# Antibody Fv variants against L-rhamnose 1-epimerase

Target, L-rhamnose 1-epimerase: MQRMAFMIRLKPEKIPEYKDLHANAWPGILKQISACNIRNYTIFLRQPENLLVGVYEYHGDDHDADMARMGEDPETRKWWALTDPCQMPLESAGPGEWWSPLEEVFHHD

Starting Fv, with VH and VL each numbered sequentially: VH: EVQLVQSGAEVKKPGSSVKVSCKASGYTSPNDFAHWVRQAPGQGLEWIGEINSLLGTTKYNQKFKDRATLTVDKSTSTAYMELSSLRSEDTAVYYCARIFTLMIPGNVHVWGQGTLVTVSS VL: DIQMTQSPSSVSASVGDRVTITCKASQSVGNYYAWYQQKPGKSPKLLIYKYYNLRSGVPSRFSDSGSGTDFTLTISSLQPEDFATYFCQQLYSAPLTFGGGTKVEIK

Folding the sequences together gives this model.
Amino acid sequence: MQRMAFMIRLKPEKIPEYKDLHANAWPGILKQISACNIRNYTIFLRQPENLLVGVYEYHGDDHDADMARMGEDPETRKWWALTDPCQMPLESAGPGEWWSPLEEVFHHD
Amino acid sequence: EVQLVQSGAEVKKPGSSVKVSCKASGYTSPNDFAHWVRQAPGQGLEWIGEINSLLGTTKYNQKFKDRATLTVDKSTSTAYMELSSLRSEDTAVYYCARIFTLMIPGNVHVWGQGTLVTVSS
Amino acid sequence: DIQMTQSPSSVSASVGDRVTITCKASQSVGNYYAWYQQKPGKSPKLLIYKYYNLRSGVPSRFSDSGSGTDFTLTISSLQPEDFATYFCQQLYSAPLTFGGGTKVEIK
């Protein structure tokens, strides 16, 4: 099991839309997240900086294969077509980064 | 499954331009990163630049900034790299590599088959 | 620009051998680096993306160690399909520079 955490900015004018999408997340999206071995997926919003922090546990054997399988799902791609325009990468995001990963520095069960 | 298909090999004269295409098959992605990398015969890999399809933002290797132009056509899921003022040392295989943005980090690197560009008199 | 110095430039090895490839960055890149495998006439293929600690789809004989400026890719028991050229790449800042490559050849 791997713990993962990531950060991105949310466009201020899109905050209500982003919250509404996730309050009414499509059943197929939730099923796909579970099928790709993701557990305890939580997204936090910090205002006024408008930062999203996503945290989850990955319980699979092949994270790249599971993420590739998730990305091939037509319903997931429709979902991302709604959520991605709400977001902006951090100014510090490296080349090719949309969500920026966070380093785990402490864990206690 | 995502595949990247690049345009065919080209033979060019010095001083001309080349435009290489890279089409993603299998779906339209509103948000990805297209990277361009070249490899001269028997040589290592050299990064040219990247473009984000959703924002249209670019980053270039400064070596190529005045000669390289990266663009995308969202309607066809096609990325383009144009290199102008060609010289014999620009002879290389040009690769596209695309990173499709995911809600969850774990970027998927898919590479095209490469496009040989030969610059000779 | 961050220089990536890769060694050795080539190694001649037999099936079952342990192969170690090193990469040195001219300044710290933290964990922002990757390893690629390239077979003759083929496109490069991602093996390891260090920052995400992603080893999925990579045989267990491949391991990475190091961080910052010094990184090592190890193949613990070389297999016939592992004869290829290997590249490191830093992903910390543009330009995203590659190491010079290490050709692993059959002895």

All structures and outcomes here were predicted by computation, and none was measured in an experiment.

Variant 1. The edit VH I104P replaced a CDR-H3 residue that lay against target I38, Y41, Y56, M67 and M70. According to the model, it likely had no effect on binding, and the starting Fv remained the parent sequence. Proline kept all those contacts except Y41, suggesting that a compact nonpolar ring could stand in for isoleucine.

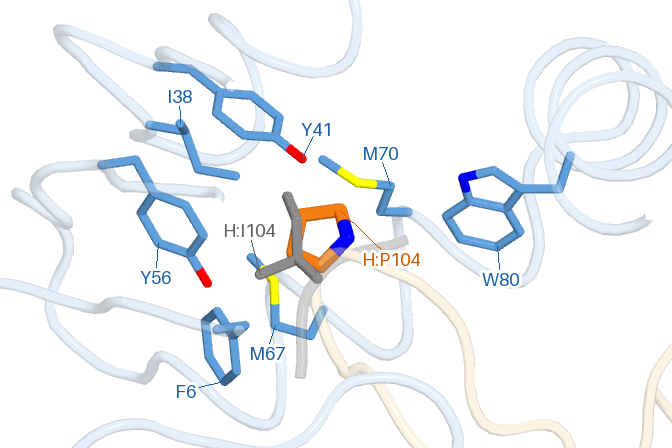
VH I104P near target I38, Y41, Y56, M67 and M70, with the old side chain gray, the new one orange and target residues blue. Dashes in these pictures mark polar contacts in a single prediction; a bond that most other predictions lack is treated as absent in the text.

Variant 2. VH T101V, VL Y51A and VL L96V altered residues that touched target W98, P101 and P95, respectively. The predicted grip tightened greatly, and this became the parent sequence. Both valines kept the existing contacts, the alanine lost a hydrogen bond to the target P101 backbone, and VH H35 and VH K59 gained contacts with target P95 and A93. Valine may suit a tryptophan neighbor better than polar threonine does, but no edit was tested alone.

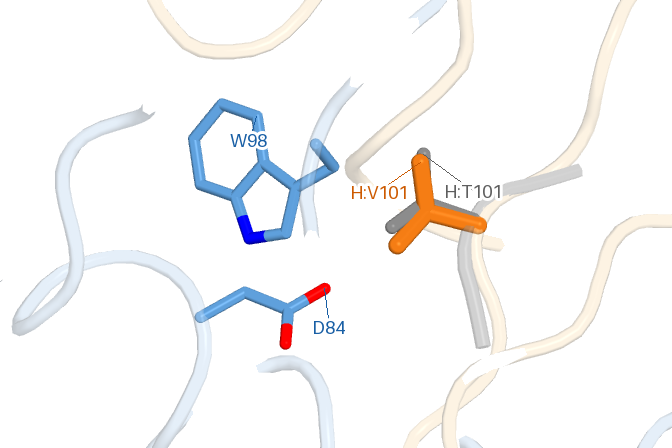
VH T101V beside target D84 and W98.

Variant 3. VH F33Y added a hydroxyl to a CDR-H1 ring resting on target G96, E97 and W98. The computed effect on binding was neutral, and the edit was not kept. Tyrosine preserved the packing and hydrogen-bonded to the target E97 backbone, perhaps only repaying the cost of taking its hydroxyl out of water.

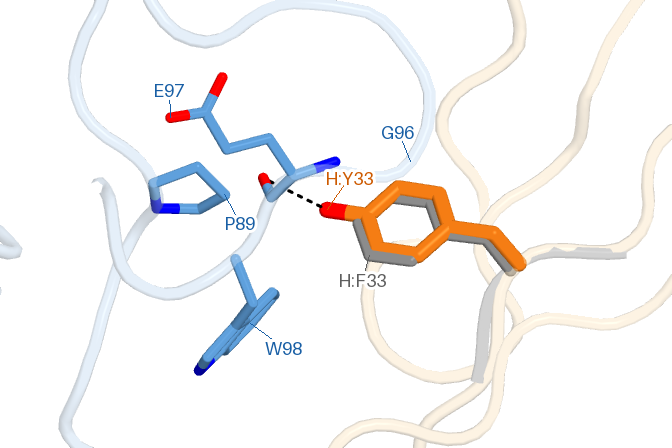
VH F33Y beside target G96, E97 and W98.

Variant 4. VL N53G, VL L91I and VL V96D came together. The asparagine had grazed target M4 and D64, the leucine had grazed G94 and P95, and the valine had rested on P95. The model indicated that binding likely fell sharply, and the parent sequence stood. No reliable pose emerged, so contacts could not explain the result, though a charge against nonpolar target P95 was a plausible cause.

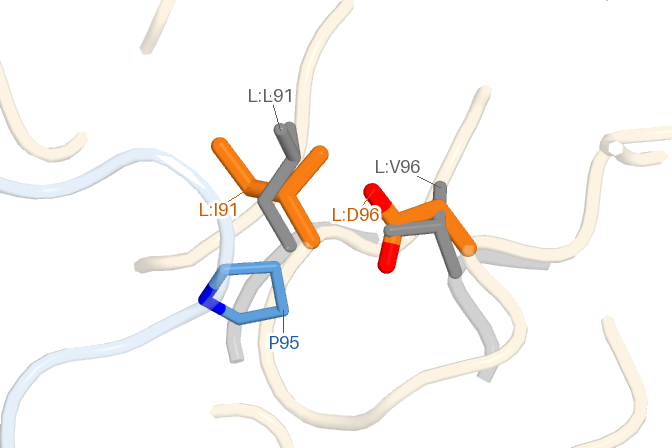
VL L91I and VL V96D near target P95.

Variant 5. VH L54Y enlarged a CDR-H2 residue seated against target D84, P85 and W98. The modelled grip loosened greatly, and the edit was dropped. Tyrosine no longer touched target D84, which also lost its hydrogen bond to VH N31, and VH P30 left target A81. The larger ring probably disturbed the seating of neighboring CDR-H1.

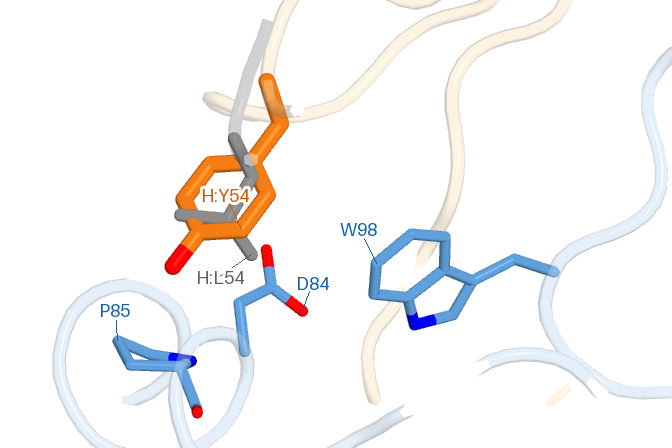
VH L54Y beside target D84, P85 and W98.

Variant 6. VH P105F replaced a CDR-H3 proline that touched target F6 and Y56. The prediction for binding was favorable, and the edit joined the parent sequence. Phenylalanine reached target I38, Y41, Y56, M67 and M70, while VH I104 gained target G54. The large ring likely filled this aromatic, methionine-lined pocket more completely.

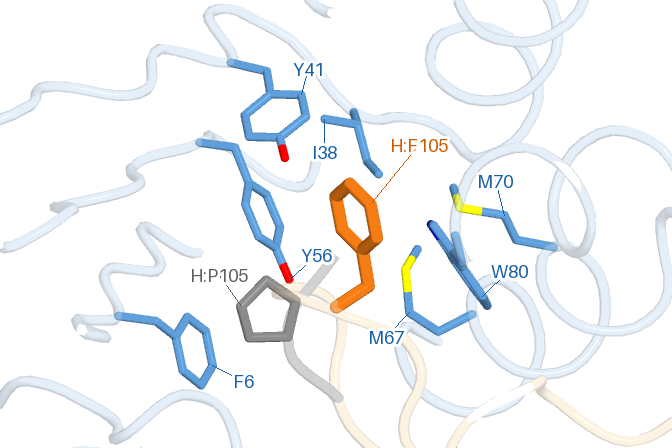
VH P105F among target F6, I38, Y41, Y56, M67 and M70.

Variant 7. VH P30W, VH V101I and VH F105Q changed a proline on target W80 and A81, a valine on target W98, and the phenylalanine in the pocket. By the model's account, binding likely diminished greatly, and none was kept. Glutamine lay outside the pocket, touching target W80 and hydrogen-bonding to D84, while isoleucine made backbone hydrogen bonds with target G96 and W98. Lost hydrophobic packing may have mattered, but the three effects could not be separated.

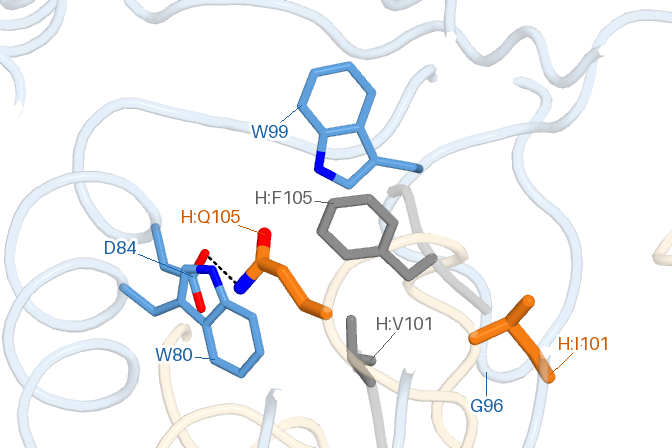
VH F105Q and VH V101I near target W80, D84, G96 and W99, with the old binder laid onto the new pose.

Variant 8. VH N31P, VH F105T and VL A94S replaced an asparagine touching target D84 and W98, the pocket phenylalanine, and an alanine at the edge of target P95. The predicted grip became far looser, so the parent sequence stayed. Proline made no stable contact, threonine only brushed target W99, and serine remained peripheral. Losing the pocket ring, the hydrogen bond to target D84, or both could account for this.

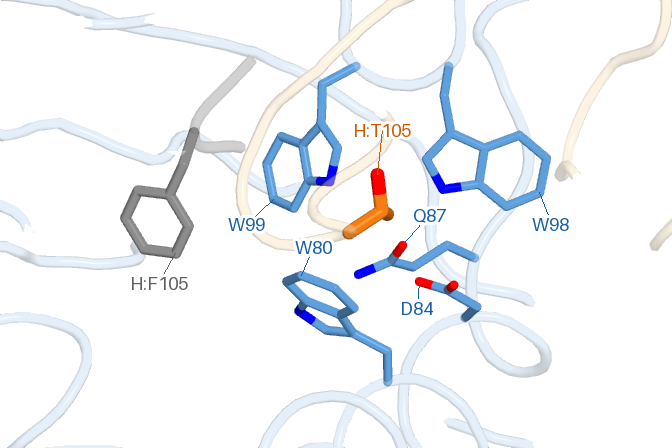
VH F105T near target W80, D84, W98 and W99, with the old binder laid onto the new pose.

Variant 9. VH L102D put a charge where leucine had lain against target M67 and W80. The computed verdict on binding was strongly unfavorable, and the edit was discarded. The pose shifted, aspartate hydrogen-bonded to the target W99 backbone, and CDR-H1 lost contacts with target E72, R77 and W80. The leucine's nonpolar site probably could not accommodate a carboxylate.

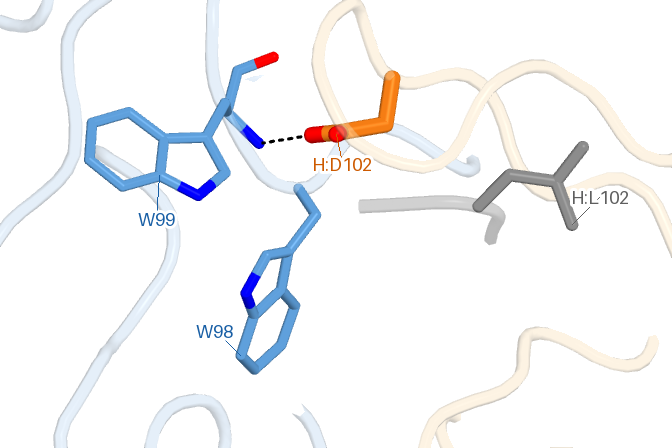
VH L102D near target W98 and W99, with the old binder laid onto the new pose.

Variant 10. VL Y52D removed a CDR-L2 tyrosine that touched target F6 and P101 and hydrogen-bonded to the W99 backbone. The model suggested that binding was likely unaffected, and the edit was not carried forward. Aspartate found no lasting partner, but VL K50 and VL R55 formed salt bridges with target E97 and D64, which may have compensated.

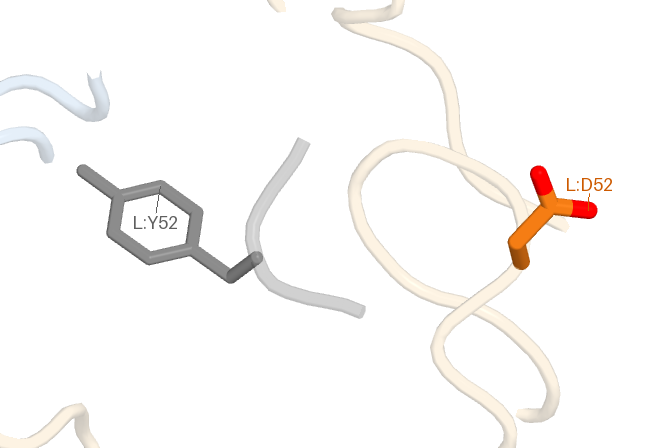
VL Y52D, with the old binder laid onto the new pose and no target residue close enough to draw.

Variant 11. VH K59S, VH I104Y and VL S93Y were combined. The lysine had hydrogen-bonded to the target A93 backbone, the isoleucine had touched target F6, Y41, G54, Y56 and W99, and the serine had skimmed target P95. The modelled grip slackened greatly, and the variant was set aside. The lysine's bond vanished and VL Y93 stayed marginal, while VH Y104 hydrogen-bonded to target Y41 but lost G54. Crowding in the pocket was one possible cause and the missing lysine another.

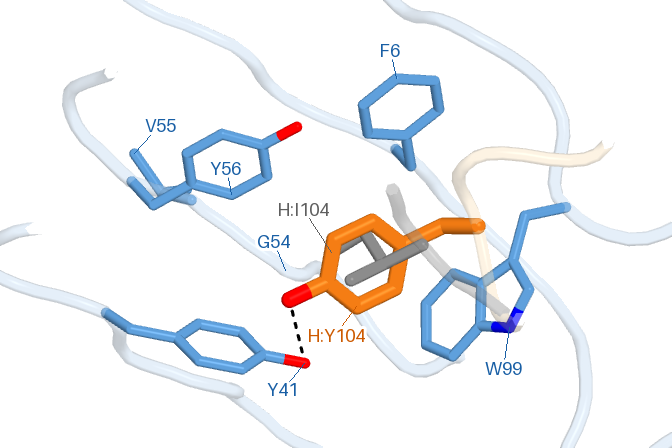
VH I104Y among target F6, Y41, G54, Y56 and W99.

Variant 12. VH Y27Q replaced a CDR-H1 ring lying on target E72 and R77. The predicted effect on binding was neutral, leaving the parent sequence unchanged. Glutamine touched and hydrogen-bonded to target R77, while the VH T28 backbone lost its bond to that arginine, apparently an even trade.

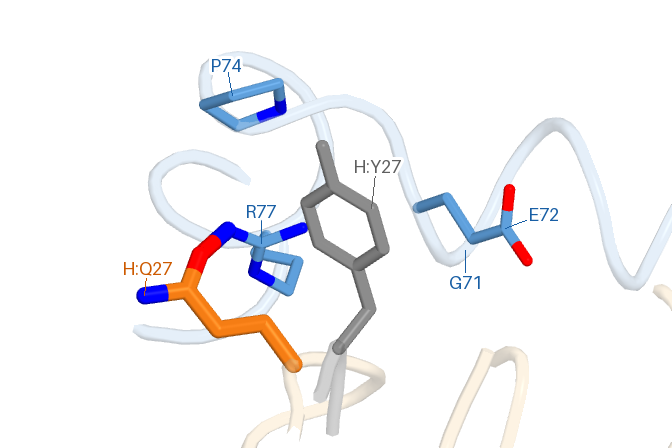
VH Y27Q near target E72 and R77.

Variant 13. VH Y27H exchanged the same tyrosine on target E72 and R77 for a smaller ring. Going by the model, this likely made no difference to binding, and tyrosine stayed. Histidine held both contacts and added a hydrogen bond to target R77, which may have been worth little in competition with water.

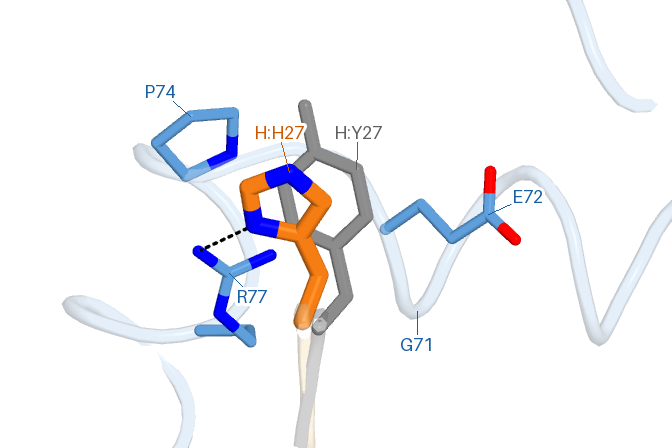
VH Y27H near target E72 and R77.

Variant 14. VH M103G removed a CDR-H3 side chain that touched target Y41, W80 and W99. The predicted grip tightened, and the edit entered the parent sequence. Glycine only grazed target W80, D84 and W99, and VH I104 lost target Y56, so the contacts did not explain the gain. Glycine may have relieved crowding or backbone strain in the loop.

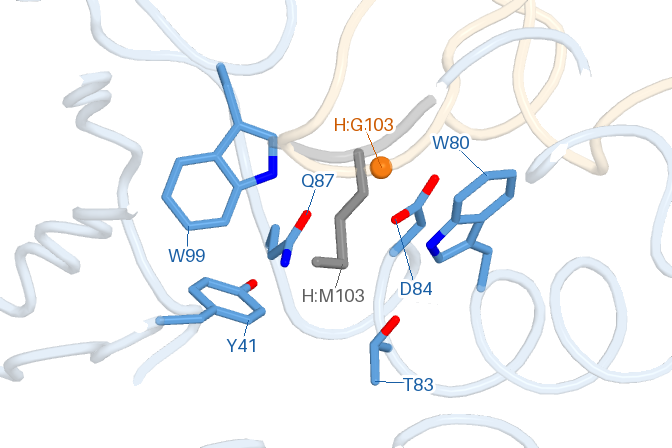
VH M103G near target Y41, W80, D84 and W99.

Variant 15. VL L91W enlarged a CDR-L3 residue in faint contact with target G94 and P95. The modelled effect on binding came out neutral, and leucine was retained. Tryptophan reached target E97, but leaning on a charged residue probably buried little nonpolar surface.

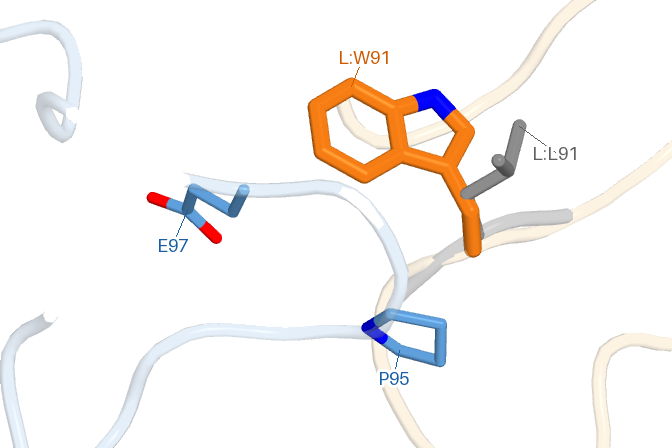
VL L91W beside target P95 and E97.

Variant 16. VH Y27G, VH F33Y and VL A94W changed a tyrosine on target G71, E72 and R77, a phenylalanine on target G96, E97 and W98, and an alanine just reaching target P95. In the model, binding likely stayed level, and none was adopted. Glycine gave up most contact, the new tyrosine hydrogen-bonded to the target E97 backbone, and tryptophan covered target G94 and P95. VH H35 and VH E50 lost target P95 and VH K59 lost target A93, so gains and losses may have cancelled.

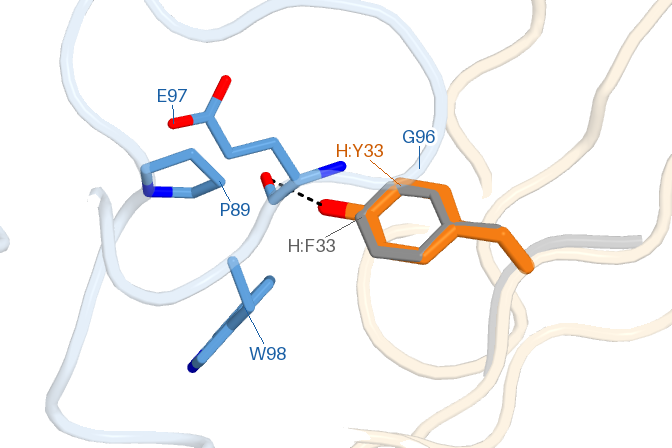
VH F33Y near target P89, G96, E97 and W98.

Variant 17. VL Y52N replaced the tyrosine touching target F6, P101 and the W99 backbone. The computed grip neither tightened nor loosened, and the parent sequence held. Asparagine made no persistent contact, and the salt bridges of variant 10 reappeared, suggesting that CDR-L2 had a second, comparable way to sit.

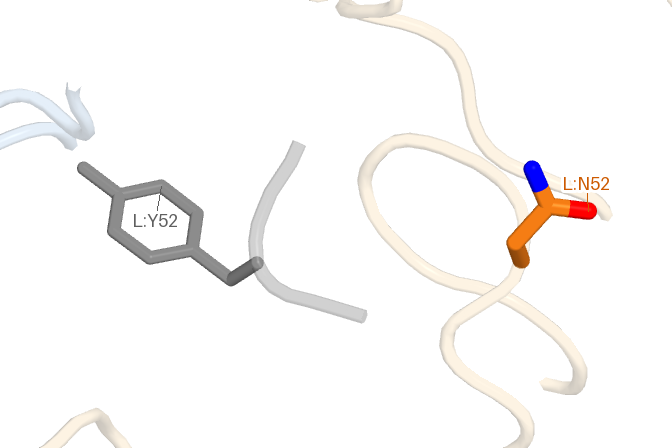
VL Y52N, with the old binder laid onto the new pose and no target residue close enough to draw.

Variant 18. VH Y27K, VH G103D and VL S93G replaced the tyrosine on target G71, E72 and R77, the glycine near target W80, D84 and W99, and the serine skimming target P95. The binding prediction was strongly unfavorable, and the edits were rejected. Aspartate pressed on target W80, while the other two made no stable contact. Repulsion between VH D103 and target D84, or VH K27 and target R77, may have contributed, but neither was tested alone.

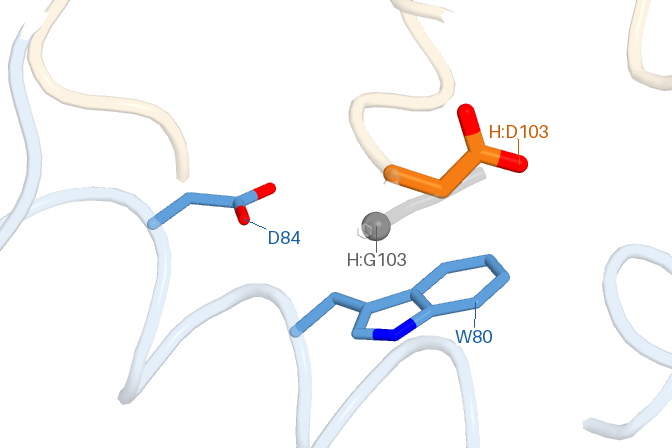
VH G103D beside target W80 and D84.

Variant 14 was the best overall, with a confidently modelled interface and far better predicted binding than the starting Fv. It carried VH T101V, VH M103G, VH P105F, VL Y51A and VL L96V.

Final sequence: VH: EVQLVQSGAEVKKPGSSVKVSCKASGYTSPNDFAHWVRQAPGQGLEWIGEINSLLGTTKYNQKFKDRATLTVDKSTSTAYMELSSLRSEDTAVYYCARIFVLGIFGNVHVWGQGTLVTVSS VL: DIQMTQSPSSVSASVGDRVTITCKASQSVGNYYAWYQQKPGKSPKLLIYKAYNLRSGVPSRFSDSGSGTDFTLTISSLQPEDFATYFCQQLYSAPVTFGGGTKVEIK

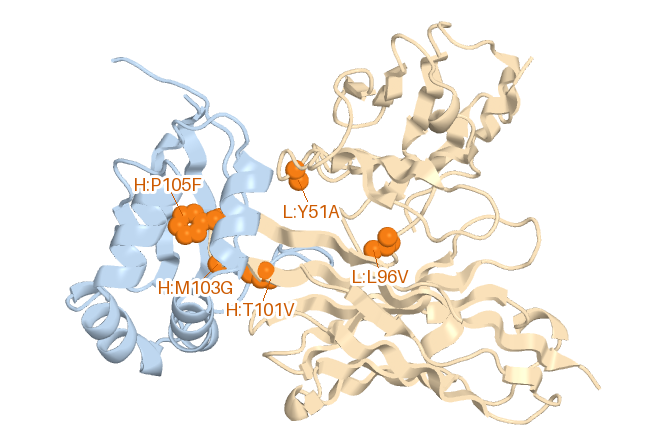
The final complex, with the target pale blue, the binder pale orange and side chains that differ from the start as orange spheres.

The predictions favored a hydrophobic CDR-H3 at the heart of the interface. This meant an aromatic ring at VH 105 against target I38, Y41, Y56, M67 and M70, and a compact nonpolar residue beside it at VH 104. Leucine suited VH 102 against target M67 and W80, and glycine outranked methionine at VH 103. Around that core, the best design covered target W98 with nonpolar VH F33, VH L54, VH L55 and VH V101, met target P95 with VL V96, and hydrogen-bonded to target D84 through VH N31.

VH 27 and VL 52 tolerated the single substitutions tried, and extra hydrogen bonds from VH 27 or VH 33 brought no predicted gain. The predictions most clearly disfavored aspartate at VH 102 and bulky tyrosine at VH 54. On the weaker evidence of combined edits, they also argued against polar residues at VH 105, tyrosine at VH 104, and aspartate at VH 103 or VL 96.